# Reading a Nanobody Interface, One Change at a Time

The target here is the DUF2188 domain-containing protein from Streptomycetaceae, and its binding site poses a mixed chemical problem. Greasy, aromatic side chains lie close to several acidic ones, so a binder must bury oily surface without leaving charges unpaired. The binder is a nanobody, a single antibody domain that reaches its target through three loops (CDR1, CDR2 and CDR3) and, in this case, part of its framework. Every verdict on binding comes from an interface score that is itself predicted, and the structures are models too; nothing has been measured.

Target sequence: MTQFETVAPTEAHPTRDEYVVERDLGDGRWVVDSISPAPIPEQAATDAASFIGAWPDHDAAYRIVRRTITSTVIAVHPNPKENQA

Starting nanobody, the first baseline: QVQLVESGGGLVQAGGSLRLSCAVSGRLLSNRLIGWFRQAPGKEREFVAGILVKTGKTYVADSAKGRFTISRDNAKNSVYLQMDSLKPEDTALYYCAAGELPEGTSRPFRLLFQYWGQGTQVTVSS

A model of the two together, with the target as the first chain:
Amino acid sequence: MTQFETVAPTEAHPTRDEYVVERDLGDGRWVVDSISPAPIPEQAATDAASFIGAWPDHDAAYRIVRRTITSTVIAVHPNPKENQA
Amino acid sequence: QVQLVESGGGLVQAGGSLRLSCAVSGRLLSNRLIGWFRQAPGKEREFVAGILVKTGKTYVADSAKGRFTISRDNAKNSVYLQMDSLKPEDTALYYCAAGELPEGTSRPFRLLFQYWGQGTQVTVSS
Repeated sequence: MTQFETVAPTEAHPTRDEYVVERDLGDGRWVVDSISPAPIPEQAATDAASFIGAWPDHDAAYRIVRRTITSTVIAVHPNPKENQA
Repeated sequence: QVQLVESGGGLVQAGGSLRLSCAVSGRLLSNRLIGWFRQAPGKEREFVAGILVKTGKTYVADSAKGRFTISRDNAKNSVYLQMDSLKPEDTALYYCAAGELPEGTSRPFRLLFQYWGQGTQVTVSS
């Protein structure tokens, strides 16, 4: 009996991009800006970048980071009841 | 839920003026930023001007400074963009947008603009 079977890597979910706004703490350490939780779509990131250029009071450097998410199945534990016919 | 309806677009000759209105319906939290974006054909959407609902502080893009003025009327739940000295380069679809601003501070918000109107066309002829 195998608890998990190692399999050839396969895509579990389609590759996708998500975007976050990061803020420099003033010393090159970039952190995710904590004002809003979740990553944002590309258009929202573009809108944010355009707004930041008009923002005269910003007190830090900002950047937009694209995260590319890949999902790979590397092991499977099948349902033992699916083959009971 | 927030709905935004733009009005006031139209055709105007260069040097003319237009006043765009954004009527806001639904529940608008006092800490929101209401802004105007525009998109010309073949270009990315760009921020034009914004105003904080609570404090009245404004943000104006360099391309609009000295020519466009944003204001609000909290009693009418509306935001206005006065556009003066219009140029053909100002031709675009203008969108009103609303975003969350947790503290009304100088920091950007992660979802700067999550509600969008359908846009009003501004065309400036030479």

Numbers simply count along each chain, not by an antibody scheme. On the target, a helix carrying Asp47, Ala48 and Phe51 leads into a loop with Trp55, Asp57 and Asp59. The binder's Leu33, Tyr59 and CDR3 leucines meet the greasy part, its Lys57 pairs with the target's Asp57, and its framework Arg45 pairs with Asp47.

Each candidate is compared with the current baseline. Try answering each question before reading on.

## The Phe51 and Trp55 patch

How does S106W alter the interaction between binder and target?

Prediction: The interaction is diminished, and the baseline stays. Ser106, in CDR3, only grazes the target's Trp55, Asp57, His58 and Asp59. The model finds no reliable placement for the tryptophan candidate. A likely reason is size: a small side chain gives way to a very bulky one.

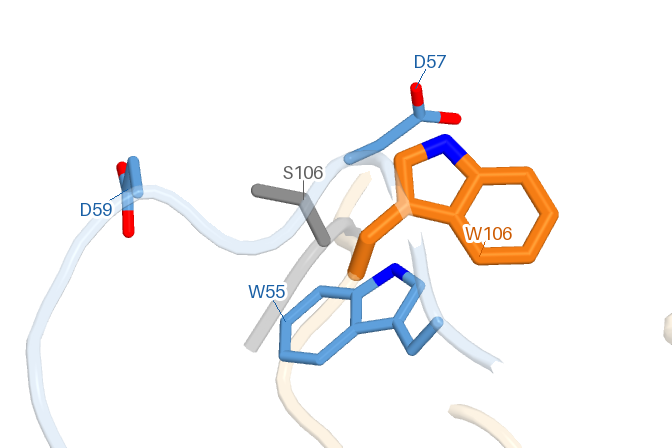
S106W, with the old side chain in gray, the new one in orange and the target's Trp55, Asp57 and Asp59 in blue. These views use one predicted model apiece and draw its polar contacts as dashes; the description keeps to bonds found in a majority of the models.

What is the binding outcome of L33V?

Prediction: A reduction; the baseline is kept. Leu33, in CDR1, rests against the target's Phe51. Valine is also greasy but smaller, so it probably covers less of that ring, although the candidate's own pose is too uncertain to show it.

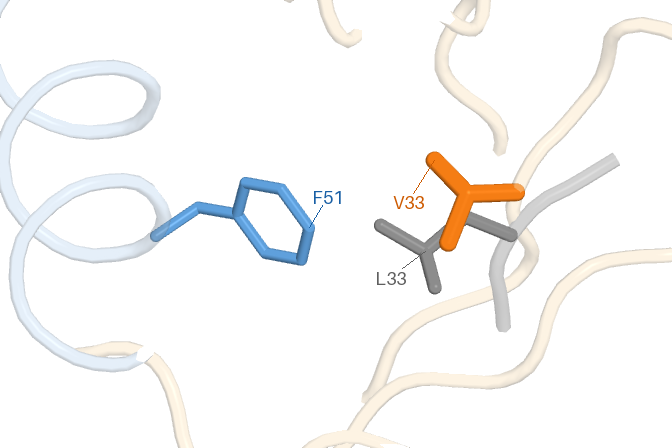
L33V beside the target's Phe51.

Does combining K57W, Y59D and S106G hurt the binder's binding?

Prediction: Yes, it hurts binding badly, and none of the three is carried forward. In the baseline, CDR2's Lys57 forms a salt bridge with the target's Asp57, while Tyr59 lies against Phe51 and Trp55. Tryptophan cannot keep that charge pairing, and aspartate brings a charge to a greasy spot. Either could plausibly contribute, but the candidate's pose is unreliable and the trio does not separate them.

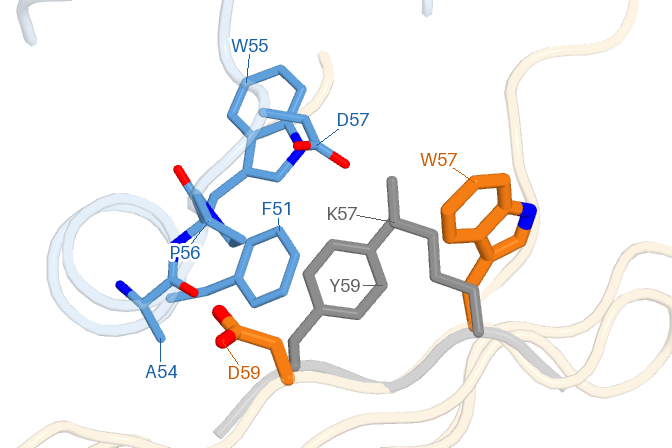
K57W and Y59D, laid onto the earlier design's pose, near the target's Phe51, Ala54, Trp55, Pro56 and Asp57.

What does S106G do to the binder's affinity for the target?

Prediction: Nothing meaningful; affinity is expected to hold steady, and the baseline remains. Serine's slight touches give way to no lasting contact, so there was probably little to lose. This also suggests that S106G alone does not account for the previous trio's large drop.

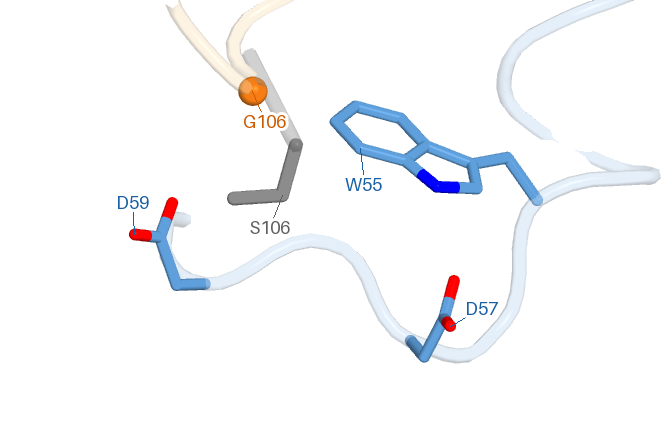
S106G near the target's Trp55, Asp57 and Asp59.

How do Y59F, R107N and F109Y together alter the interaction?

Prediction: The interaction is diminished, and the baseline stands. Tyr59 covers Phe51 and Trp55; Arg107, in CDR3, lies on the target's Ile35 but close to the like-charged Arg23; Phe109 has no stable partner. The new contacts cannot be read with confidence, so the contacts do not say which change matters.

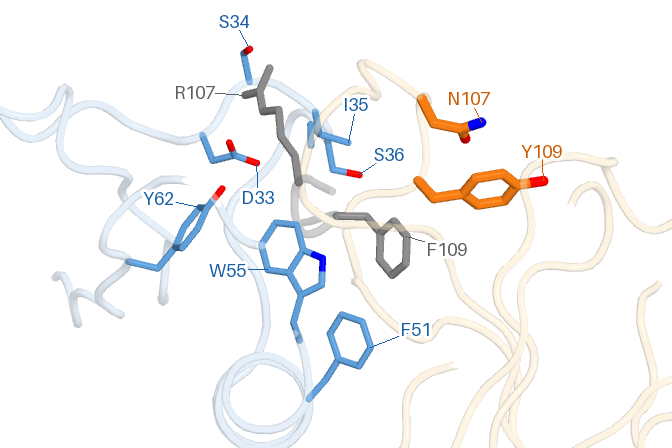
R107N and F109Y, laid onto the earlier design's pose, near target residues including Ile35, Phe51, Trp55 and Tyr62.

## Along the CDR3 loop

What is the binding outcome of L111G?

Prediction: A large reduction; Leu111 stays in the baseline. This is striking, because Leu111 makes no lasting contact with the target. Glycine removes the whole side chain and makes the backbone more flexible, so the loop may lose its shape. That is an inference, as the contacts alone don't explain the drop.

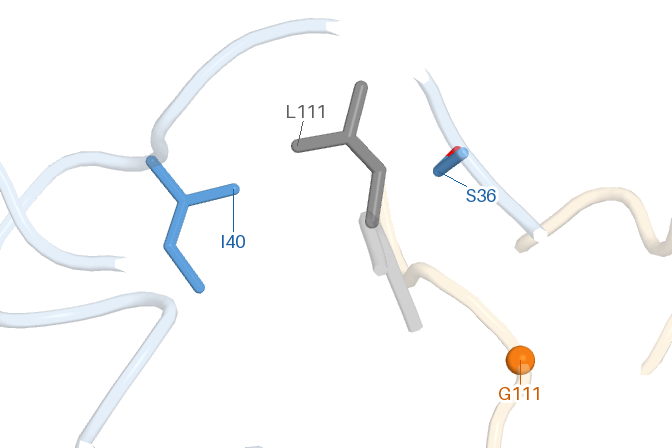
L111G, laid onto the earlier design's pose, near the target's Ser36 and Ile40.

Does the candidate with R110Y, L111I and L112D hurt the binder's binding?

Prediction: Yes, severely, so the baseline is unchanged. Arg110 lies along the target's Ser36 and Pro37, and Leu112 sits against Ala48 and Phe51. Putting a charged aspartate in Leu112's greasy setting is a plausible problem, but the three changes come together and the resulting pose is not dependable.

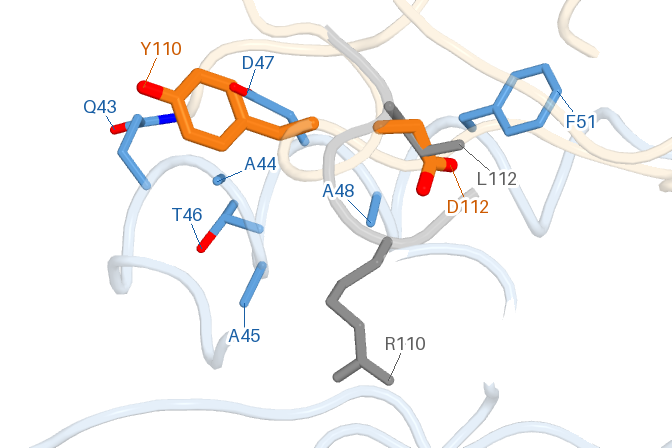
R110Y and L112D, laid onto the earlier design's pose, near target residues including Gln43, Asp47, Ala48 and Phe51.

What does R107F do to the binder's affinity for the target?

Prediction: Nothing meaningful; the expected affinity is level, and the baseline keeps Arg107. The contacts do change. Arginine's hold on Ile35 and its closeness to Arg23 are replaced by phenylalanine against the target's Phe51, Ile52, Trp55 and Tyr62, and the backbone of Arg110 gains a hydrogen bond to Ser36. Gains and losses may roughly cancel.

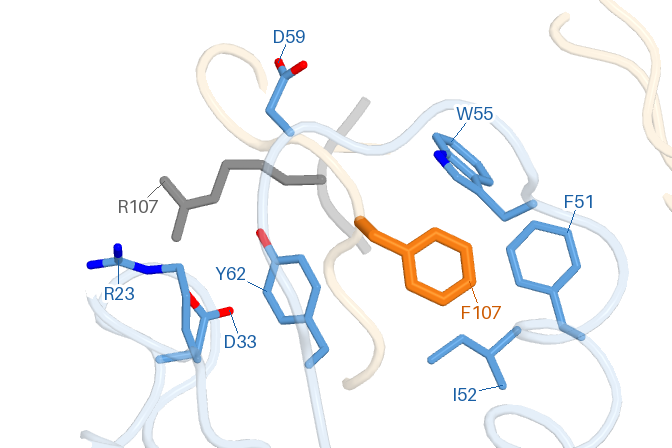
R107F near target residues including Arg23, Phe51, Ile52, Trp55 and Tyr62.

How does L111F alter the interaction?

Prediction: It leaves the interaction essentially unaltered, and the baseline stays. Neither leucine nor phenylalanine holds a stable target contact here. Since glycine at this position is predicted far worse, a sizeable greasy side chain may be what the loop needs.

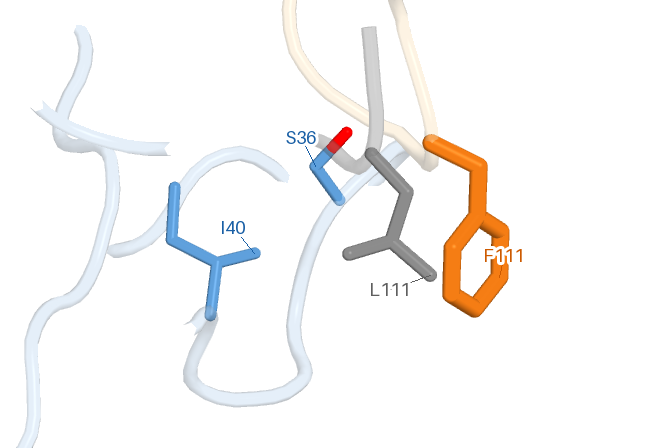
L111F near the target's Ser36 and Ile40.

## CDR1 and the CDR3 leucines

What is the binding outcome of L33W?

Prediction: A reduction; Leu33 is retained. Tryptophan is greasy and could in principle suit Phe51, but it is much larger than leucine, and the model cannot place this candidate securely. With smaller valine also predicted worse, leucine's intermediate size seems to fit.

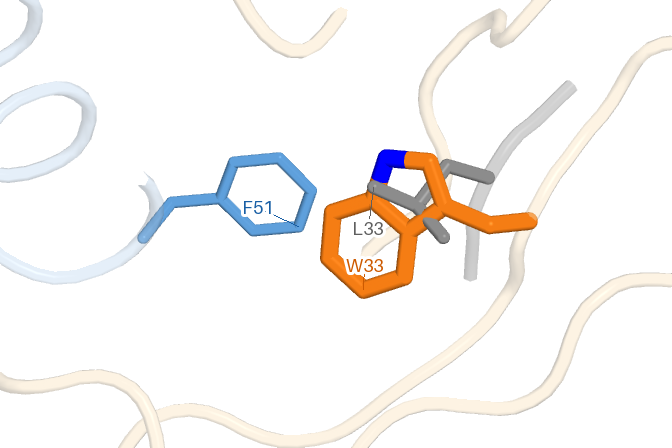
L33W beside the target's Phe51.

Does combining P108V, L111E and L112F hurt the binder's binding?

Prediction: Yes, by a wide margin, and the baseline holds. Pro108 lies against the target's Ile52, Trp55 and Tyr62, and Leu112 against Ala48 and Phe51. Glutamate puts a charge where greasy residues are tolerated, a possible cause, but the shared verdict cannot be assigned to one change.

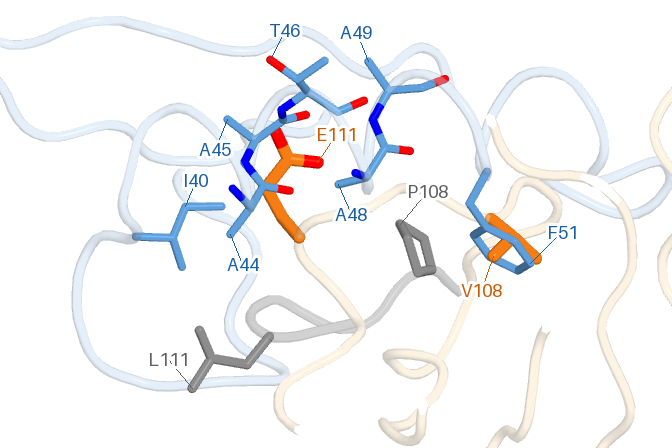
P108V and L111E, laid onto the earlier design's pose, near target residues including Ile40, Thr46, Ala48 and Phe51.

What does L112A do to the binder's affinity for the target?

Prediction: It lowers it, so Leu112 stays. This change stands alone, which makes it informative: alanine keeps the greasy character but loses most of the bulk that leucine sets against Ala48 and Phe51. That lost surface is the likely reason, though the new pose is unclear.

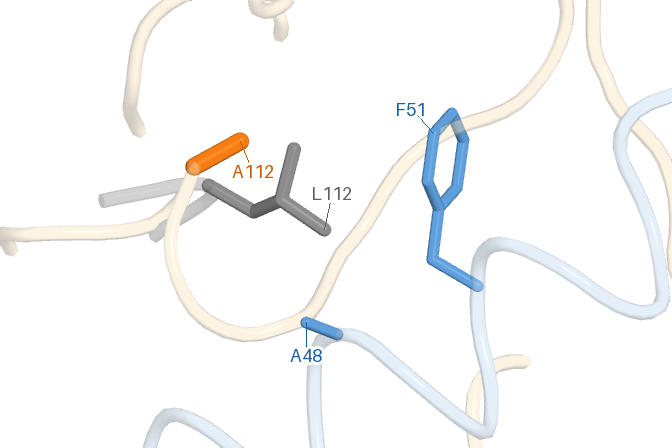
L112A, laid onto the earlier design's pose, near the target's Ala48 and Phe51.

## CDR2 and its neighbors

How does Y59H alter the interaction?

Prediction: The interaction is enhanced, and His59 enters the baseline. Tyrosine's contact with Phe51 goes, but histidine's side chain forms a hydrogen bond to the backbone of the target's Ala54 and lies against Trp55 and Pro56. The whole pose shifts: Leu33, Phe47 and Leu52 now reach Trp55, while Arg110 loses Ser36 and Leu112 loses Phe51. The fuller cover on Trp55 may outweigh those losses.

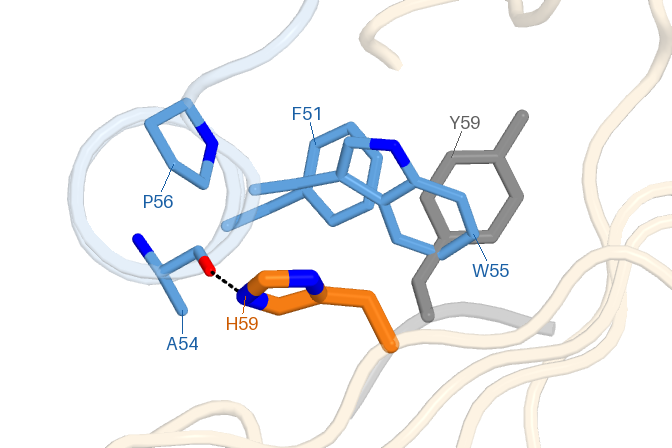
Y59H near the target's Phe51, Ala54, Trp55 and Pro56.

What is the binding outcome of K54R?

Prediction: A large reduction; the baseline keeps Lys54. Both side chains are positively charged, and Lys54, in CDR2, has no lasting target contact. With no trustworthy pose for the candidate either, the contacts offer no explanation.

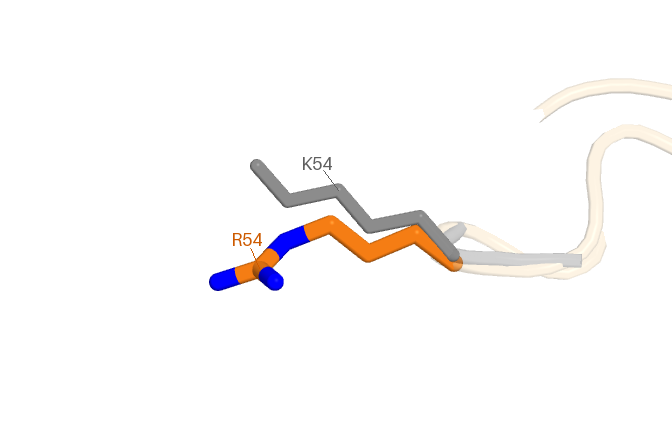
K54R, laid onto the earlier design's pose; no target residue is close enough to be drawn.

Does the candidate with L52I, F109K and L111I hurt the binder's binding?

Prediction: No, it helps, and all three changes join His59 in the baseline. Ile52 keeps leucine's contact with Trp55. Lys109 gives up Phe51 and His58 for Asp59, where opposite charges should suit each other, and its backbone hydrogen-bonds to Tyr62. Ile111 keeps the contacts that leucine has in the shifted pose, with the target's Val21, Phe51, Ile52 and Tyr62, and adds Ala48. Pro102 loses Ile35. The gain belongs to the set, not to any one member.

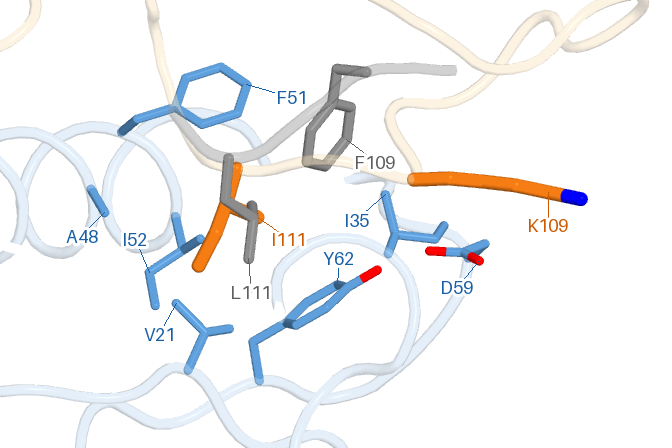
F109K and L111I near target residues including Val21, Ala48, Phe51, Asp59 and Tyr62.

## Supporting positions and the CDR3 core

What does G99Q do to the binder's affinity for the target?

Prediction: It raises it, and Gln99 is carried forward. The contacts don't explain why. Gln99, in CDR3, only brushes Phe51, while His59 loses its hydrogen bond to Ala54 and Ile111 loses Phe51.

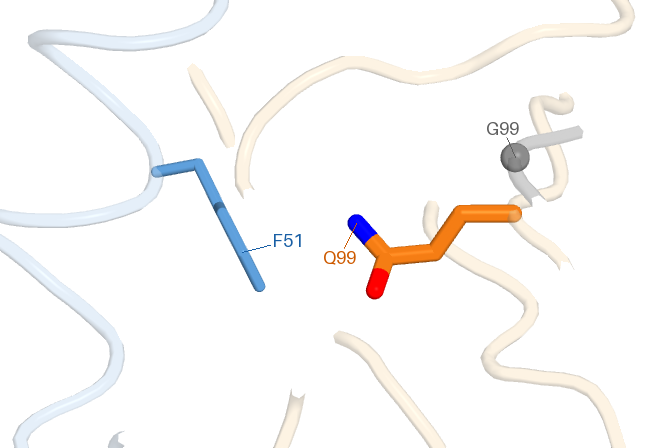
G99Q near the target's Phe51.

How do R32Y, I34V and T55G together alter the interaction?

Prediction: They leave it essentially unaltered, and the baseline stays. None of these CDR1 and CDR2 positions holds a stable target contact before or after, which fits the flat result. Arg107 does gain contact with Asp59, with no clear benefit.

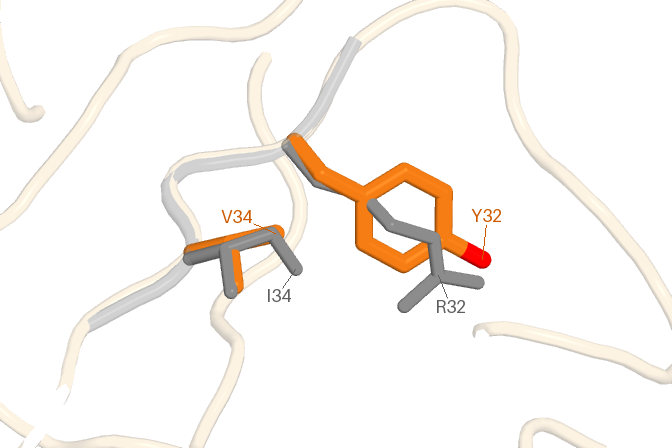
R32Y and I34V; no target residue is close enough to be drawn.

What is the binding outcome of H59Y, I111P and L112V together?

Prediction: A large reduction; the baseline is kept. His59 lies on Trp55 and Pro56, Ile111 on Val21, Ala48, Ile52 and Tyr62, and Leu112 now on Val21, Ser36 and Ile40. Proline's rigid ring may disturb the loop, but the candidate's pose is unsettled and the three effects cannot be separated.

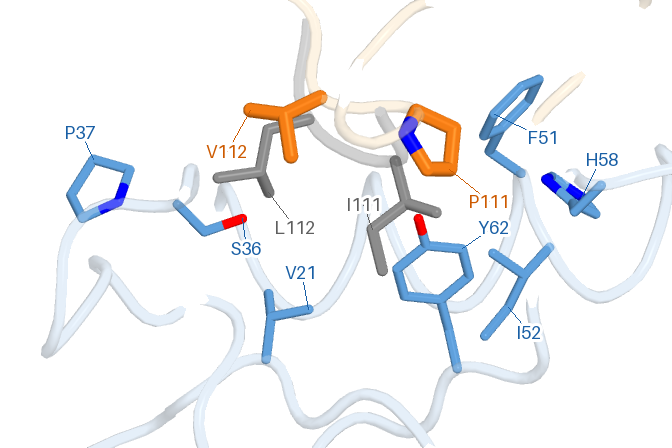
I111P and L112V, laid onto the earlier design's pose, near target residues including Val21, Ser36, Ile52 and Tyr62.

## What this target wants from a binder

The best design overall is the last baseline, carrying L52I, Y59H, G99Q, F109K and L111I. It is predicted to bind far better than the starting nanobody.

Best design: QVQLVESGGGLVQAGGSLRLSCAVSGRLLSNRLIGWFRQAPGKEREFVAGIIVKTGKTHVADSAKGRFTISRDNAKNSVYLQMDSLKPEDTALYYCAAQELPEGTSRPKRILFQYWGQGTQVTVSS

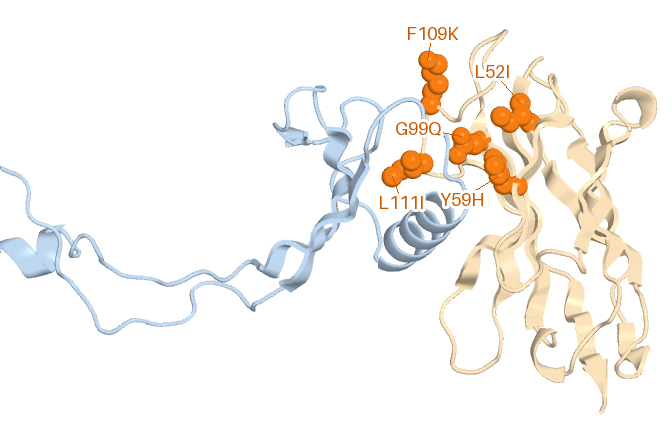
The whole complex, target pale blue and binder pale orange, with side chains that differ from the start as orange spheres.

The predictions favor a greasy core with charges kept at its edges. At position 33, leucine is favored over both valine and tryptophan. At 112, leucine is the safe choice: alanine alone is predicted worse, and aspartate, phenylalanine and valine appear only in combinations that fall far behind. At 111, keep a sizeable greasy side chain; leucine and phenylalanine score alike, isoleucine belongs to an improved set, and glycine is strongly disfavored.

Around Trp55, histidine at 59 is favored over tyrosine. Lys57 is worth keeping for its salt bridge with the target's Asp57, though its loss was tried only alongside other changes. Lysine at 109 suits nearby Asp59, again with credit shared. Position 106 accepts serine or glycine but not bulky tryptophan, and 107 accepts arginine or phenylalanine.

Two lessons rest on outcomes without a visible cause: keep Lys54, and prefer glutamine to glycine at 99. The framework contacts, including Arg45 with Asp47, persist throughout but were never varied, so their importance is still an open question.